Designing a minibinder for a bacterial DUF433 domain-containing protein

Target sequence: MNAEQTSIQQISTEYIAIDPDFCGGKPRIIGTIMPVATIAKMYLEMGESLEEIASEYNLSKAAVYAAMAYYYDHREEIDRHTAESAAFVEEMKRNSPPSPLESRLRAIRGE

Starting binder: NIEEEEFELKKKINLKFLKLQRKRLEAKLSSSSSSSSSSSISKIKSAIDLLKEIYEKVEQESDEFELDLPIFIASQLIDRFN

In silico complex, binder last:
Amino acid sequence: MNAEQTSIQQISTEYIAIDPDFCGGKPRIIGTIMPVATIAKMYLEMGESLEEIASEYNLSKAAVYAAMAYYYDHREEIDRHTAESAAFVEEMKRNSPPSPLESRLRAIRGE
Amino acid sequence: NIEEEEFELKKKINLKFLKLQRKRLEAKLSSSSSSSSSSSISKIKSAIDLLKEIYEKVEQESDEFELDLPIFIASQLIDRFN
């Protein structure tokens, strides 16, 4: 489609890619395996700065900042997918023999 | 290959997360010694030990499927102390 008719030109920034056949179709920094959700986890849950993340994983600051922008634009869906993955692990646990780690967890929780 | 890279990244992130949570509990243990019960201190110490054990298990894993359950258990443990 080649139609252009506004005086405002939206500029594409090509930092984030989705490939349904790659990395489970999760949004990732283009040219890498780094998921957007992983950037968000390191920044929001683990307290790493975006500059530290960029340096550690050899990513441009622009790419890391774009990953966070994409995360905030799609937060509900990304967080839902993360929760669905956790629920799948819990289902697998119900179908497996109890582990020694689970017994210790229950004791610590007072259950 | 790509699958190996994904596994190594997931493992690296999981190990960093486990180490962070252990350090947070260790800091809580240090700050709580003047106002906490011996039962509460004992539970924090047990949680620290469990996180160390989970860290070692994750460090030794070579199968992505085997990373998920130890990390799930660690998440449940951490919720107890937040």

The binder's helix 1 lies across a target surface running from F22 and I33 to M46, E56 and Y57. Its helices 2 and 3 meet the target's helical stretch around L101, L105 and I108, and helix 3 also reaches V89 and K93. All structures and binding outcomes here come from computational prediction, not measurement. Each step alters the running best, initially the starting binder, and is compared with it. Substituted residues are always the binder's, and the residues they contact are the target's.

1. Q: What do L50Y and Q76V do? L50 in helix 2 rests on L101, R104, L105 and I108, and Q76 in helix 3 on L105. A: The pair is predicted to be very damaging. Both keep their partners, and Y50 adds a hydrogen bond to the L101 backbone, but the binder's E53 and F81 lose packing. The larger ring may crowd its neighbors, though valine could also be responsible.

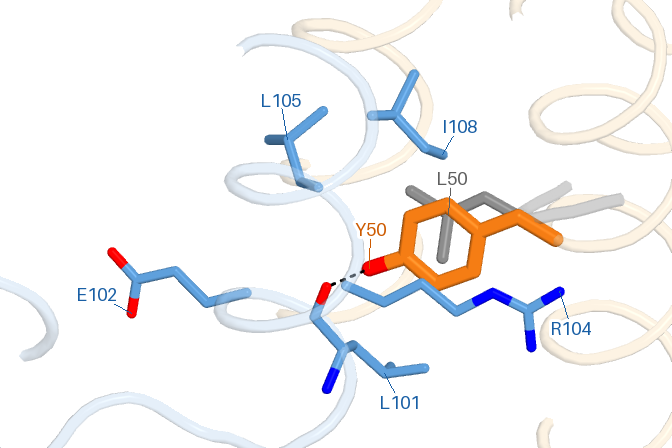
L50Y beside target L101, R104, L105 and I108, with the old side chain gray, the new one orange and target residues blue. Dashes in these pictures mark polar contacts in a single prediction; the description keeps to bonds found in a majority of the models.

2. Q: How do E6A and L9K fare? In helix 1, E6 touches C23 and I33, while L9 sits against I33, M34 and Y57. A: They are expected to hurt badly. No reliable binding arrangement emerges. Lysine may bring a charge into a hydrophobic patch just as alanine removes nearby packing.

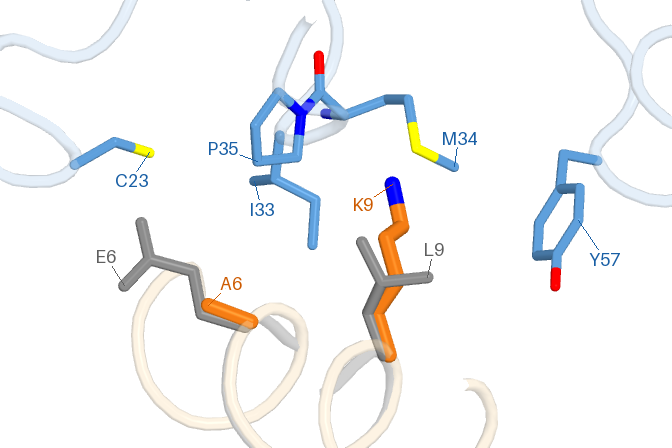
L9K and E6A overlaid on the earlier pose, near target C23, I33, M34 and Y57.

3. Q: What about I13V and E53D? I13 in helix 1 meets T38 and M42; E53 in helix 2 touches L101 and forms a salt bridge with R104. A: The variant ranks better and becomes the running best. V13 keeps both partners, D53 keeps the bridge, and the binder's K57 now touches L101 in its place. Shorter side chains of the same chemistry may fit more comfortably.

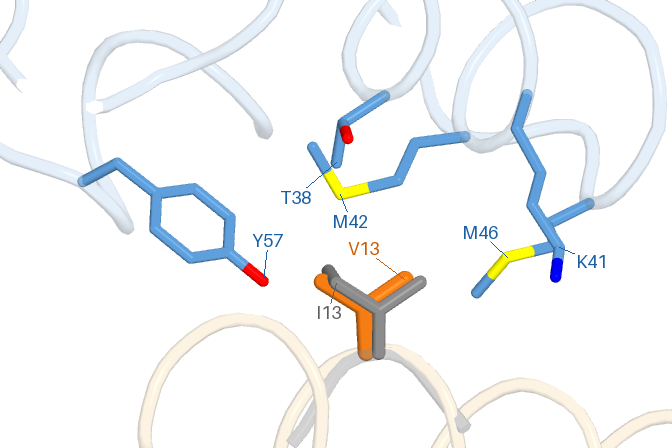
I13V with target T38, M42 and nearby residues.

4. Q: What follows from L9I and D53S? L9 contacts I33, M34 and Y57, and D53 pairs with R104. A: The design ranks worse. I9 no longer reaches Y57, and S53 offers R104 only a hydrogen bond. Either the altered branching or the missing charge could explain the decline.

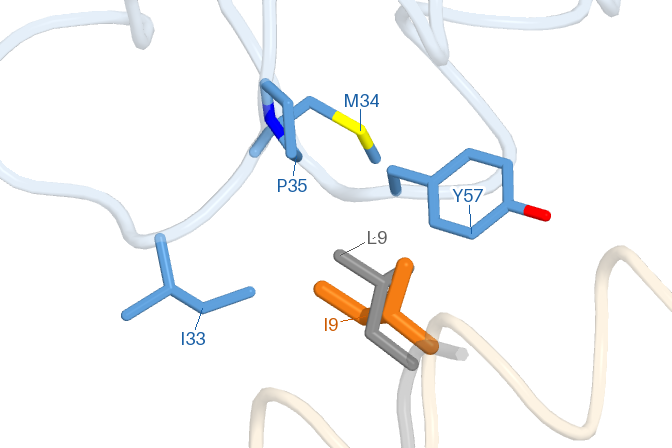
L9I beside target I33, M34 and Y57.

5. Q: How does the binder take L9Y and Q76W? L9 occupies the I33, M34 and Y57 patch; Q76 touches L105 and here hydrogen-bonds to R109. A: The predicted damage is severe. The binder has no dependable placement, perhaps because one or both rings are too bulky.

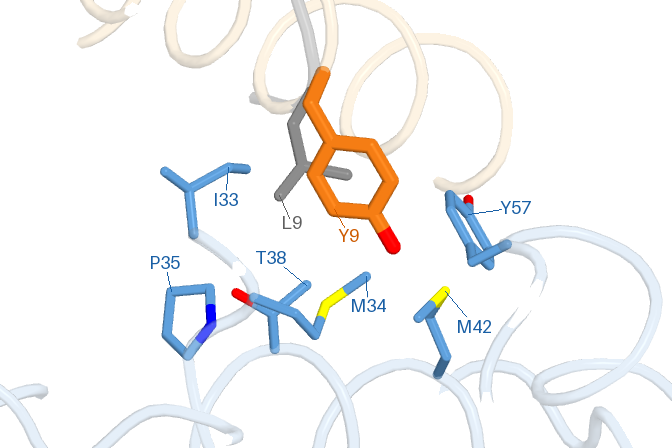
L9Y overlaid on the earlier pose, near target I33, M34 and Y57.

6. Q: What comes of D68Q and R80L? In helix 3, D68 lies against V89 and R80 against R109. A: These are predicted to be advantageous, giving a new running best. Both contacts persist, and the binder's P70 gains L101 while its F81 leaves I108. Removing a charge beside hydrophobic V89, or a positive charge beside R109, plausibly helps.

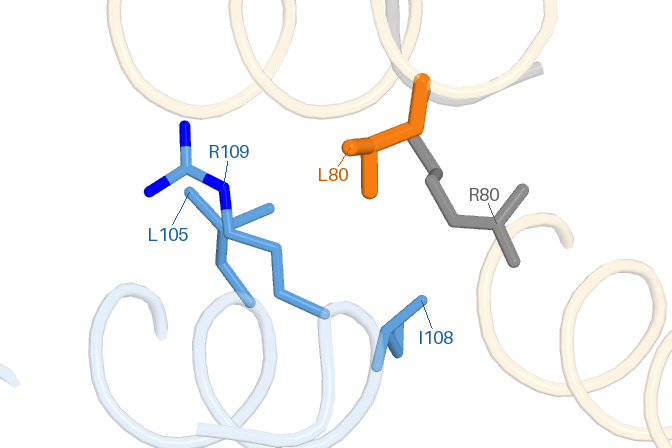
R80L with target L105, I108 and R109.

7. Q: What do E6V and K43Y do? E6 contacts C23 and I33, and K43 in helix 2 only grazes I108 and R109. A: The variant ranks far worse. Yet V6 adds F22 to its partners and Y43 settles against I108, so the contacts do not explain the result.

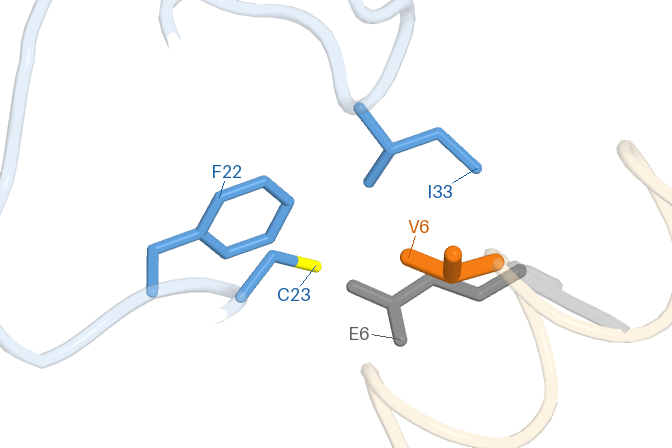
E6V beside target F22, C23 and I33.

8. Q: How do K57E and F72S fare? K57 in helix 2 touches L101, while F72 in helix 3 covers A86, V89, E90 and K93. A: They are predicted to be tolerated, with no clear gain, and are not kept. E57 hardly reaches L101, and S72 trades the ring's packing for a hydrogen bond to E90, which may compensate.

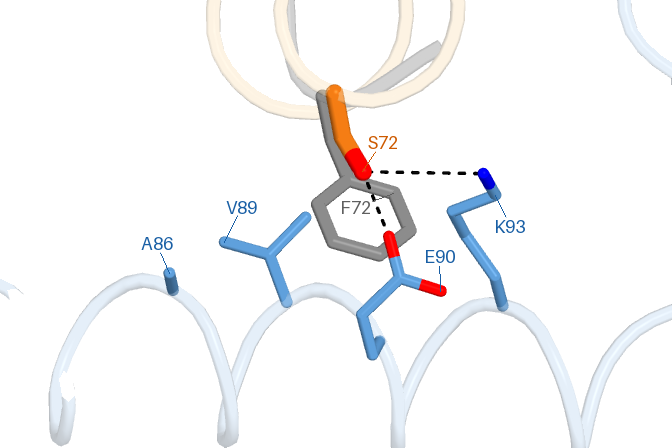
F72S with target A86, V89, E90 and K93.

9. Q: What about K12R and R24K in helix 1? K12 forms a salt bridge with E56 and leans on Y57; R24 hydrogen-bonds to the E45 backbone. A: The ranking is essentially unchanged, so the running best stands. R12 preserves the bridge and Y57 contact. K24 loses its hydrogen bond, suggesting that bond matters little.

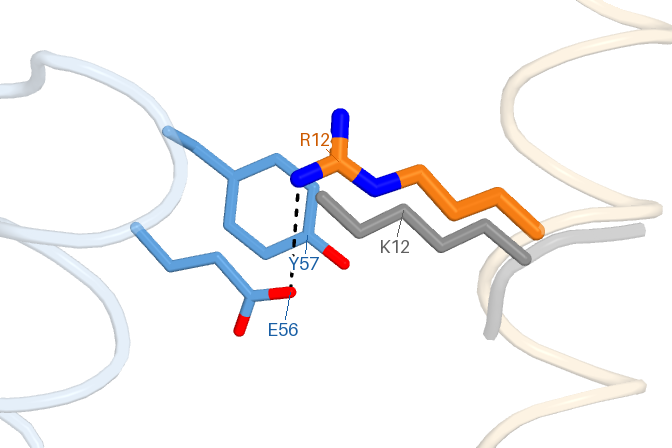
K12R beside target E56 and Y57.

10. Q: What happens when K57E accompanies F65L? K57 contacts L101, and F65 in helix 3 contacts M92. A: This pair is expected neither to help nor to hurt, and is set aside. Both new side chains scarcely touch their partners, so these contacts appear dispensable.

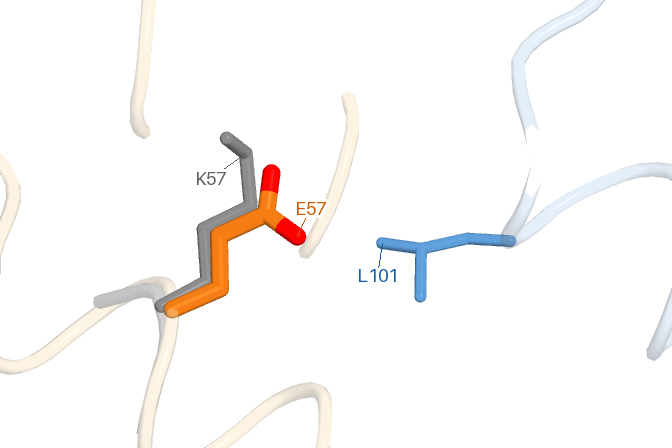
K57E near target L101.

11. Q: How do K12R and K16Y combine? K12 meets E56 and Y57. K16, also in helix 1, touches M46, forms salt bridges with E48 and E56, and hydrogen-bonds to Y57. A: They are expected to hurt. R12 keeps its bridge, but Y16 merely rests against the glutamates. Since K12R was tolerated in step 9, the lost charge at 16 is the likelier cause.

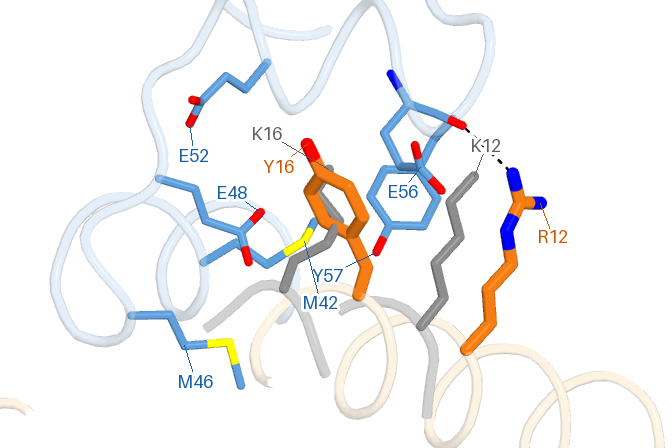
K16Y and K12R with target M46, E48, E56 and Y57.

12. Q: What follows from K16R and L20F? K16 links E48, E56 and Y57, and both it and L20 in helix 1 touch M46. A: The design ranks worse. R16 retains the salt bridges but loses M46 and the Y57 hydrogen bond, while F20 stays on M46. Charge alone may not suffice at 16, or the ring at 20 may fit poorly.

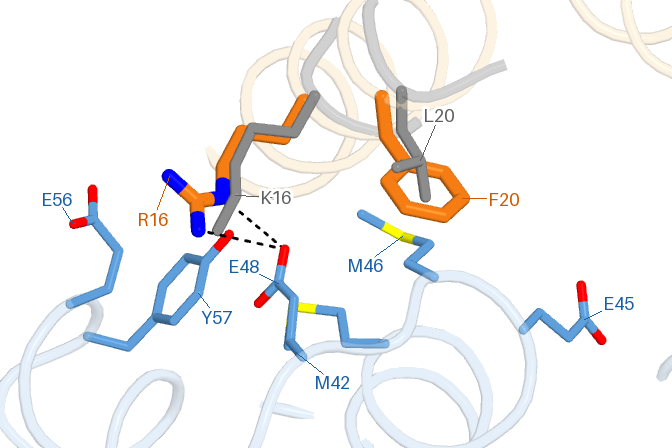
K16R and L20F with target M46, E48, E56 and Y57.

13. Q: What do L9F and I73T do? L9 meets I33, M34 and Y57; I73 in helix 3 meets L101, E102 and L105. A: They are predicted to be highly damaging. F9 keeps its partners, but the binder's K12 loses its E56 bridge and V13 loses M42, as though the ring displaces helix 1. T73 loses E102 and puts a polar group beside leucines, another possible cost.

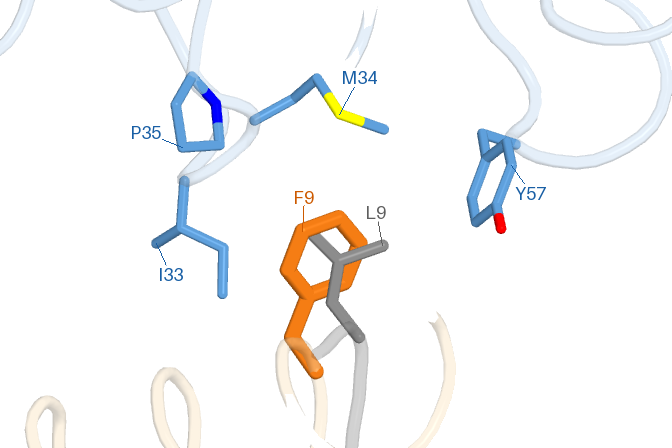
L9F beside target I33, M34 and Y57.

14. Q: How do Q68R and L69I fare? In helix 3, Q68 touches V89 and L69 touches K93. A: They are expected to help, and are carried into the running best. I69 stays on K93, while R68 reaches M92 as well as V89. Arginine's longer chain may improve packing, though the two effects cannot be separated.

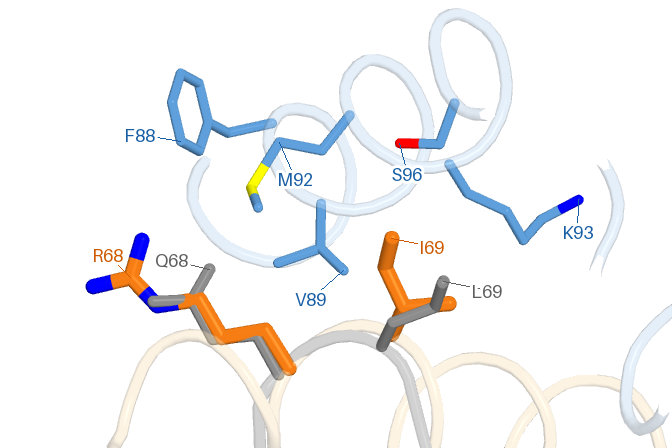
Q68R and L69I with target V89, M92 and K93.

15. Q: What comes of I2T and I54L? I2 in helix 1 rests on F22 and I33, and I54 in helix 2 on L101. A: The pair ranks worse. T2 loses I33, and although L54 stays on L101, the binder's R68 and P70 lose contacts. Reduced hydrophobic cover in either region could be responsible.

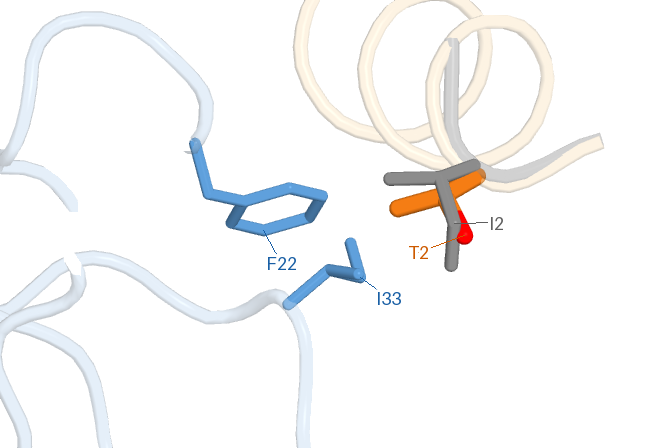
I2T beside target F22 and I33.

16. Q: What about L9E with I54L? L9 sits against I33, M34 and Y57, and I54 against L101. A: The variant is predicted to be severely damaging. No trustworthy pose is found. I54L still allowed one in step 15, so suspicion falls on glutamate's charge in the hydrophobic patch.

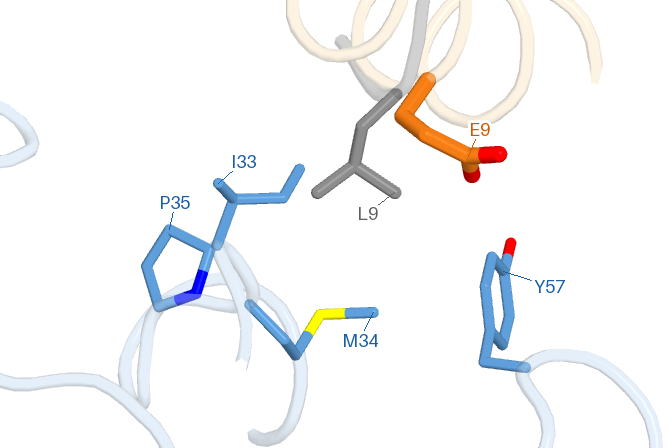
L9E overlaid on the earlier pose, near target I33, M34 and Y57.

The overall best comes from step 14 and carries I13V, E53D, D68R, L69I and R80L. It ranks far better than the start, with a confidently predicted interface.

Final binder: NIEEEEFELKKKVNLKFLKLQRKRLEAKLSSSSSSSSSSSISKIKSAIDLLKDIYEKVEQESDEFELRIPIFIASQLIDLFN

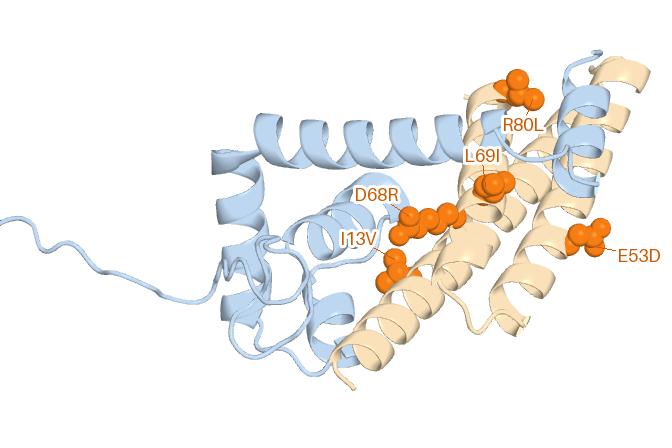
The final complex, with the target pale blue, the binder pale orange and side chains that differ from the start as orange spheres.

What the predictions favor, allowing that substitutions always came in pairs, is modest hydrophobic side chains with well-placed charges. In binder helix 1, they favor leucine at 9 against target I33, M34 and Y57, as every variant replacing it ranks worse. They also favor keeping I2 and E6 near I33, valine at 13 against T38 and M42, and leucine at 20 against M46. The target's E48 and E56 suit lysine at 16, supported by lysine or arginine at 12.

In helices 2 and 3, the favored design covers target L101, L105 and I108 with binder L50, I54, I73 and L77. It pairs aspartate at 53 with R104, sets arginine at 68 on V89 and M92 and isoleucine at 69 on K93, and puts uncharged leucine at 80 beside R109. Binder positions 24, 57, 65 and 72 appear more forgiving. The predictions argue against charge at 9, against introducing aromatic rings at 9, 16, 20 or 50, and against assuming that extra contacts make a better design.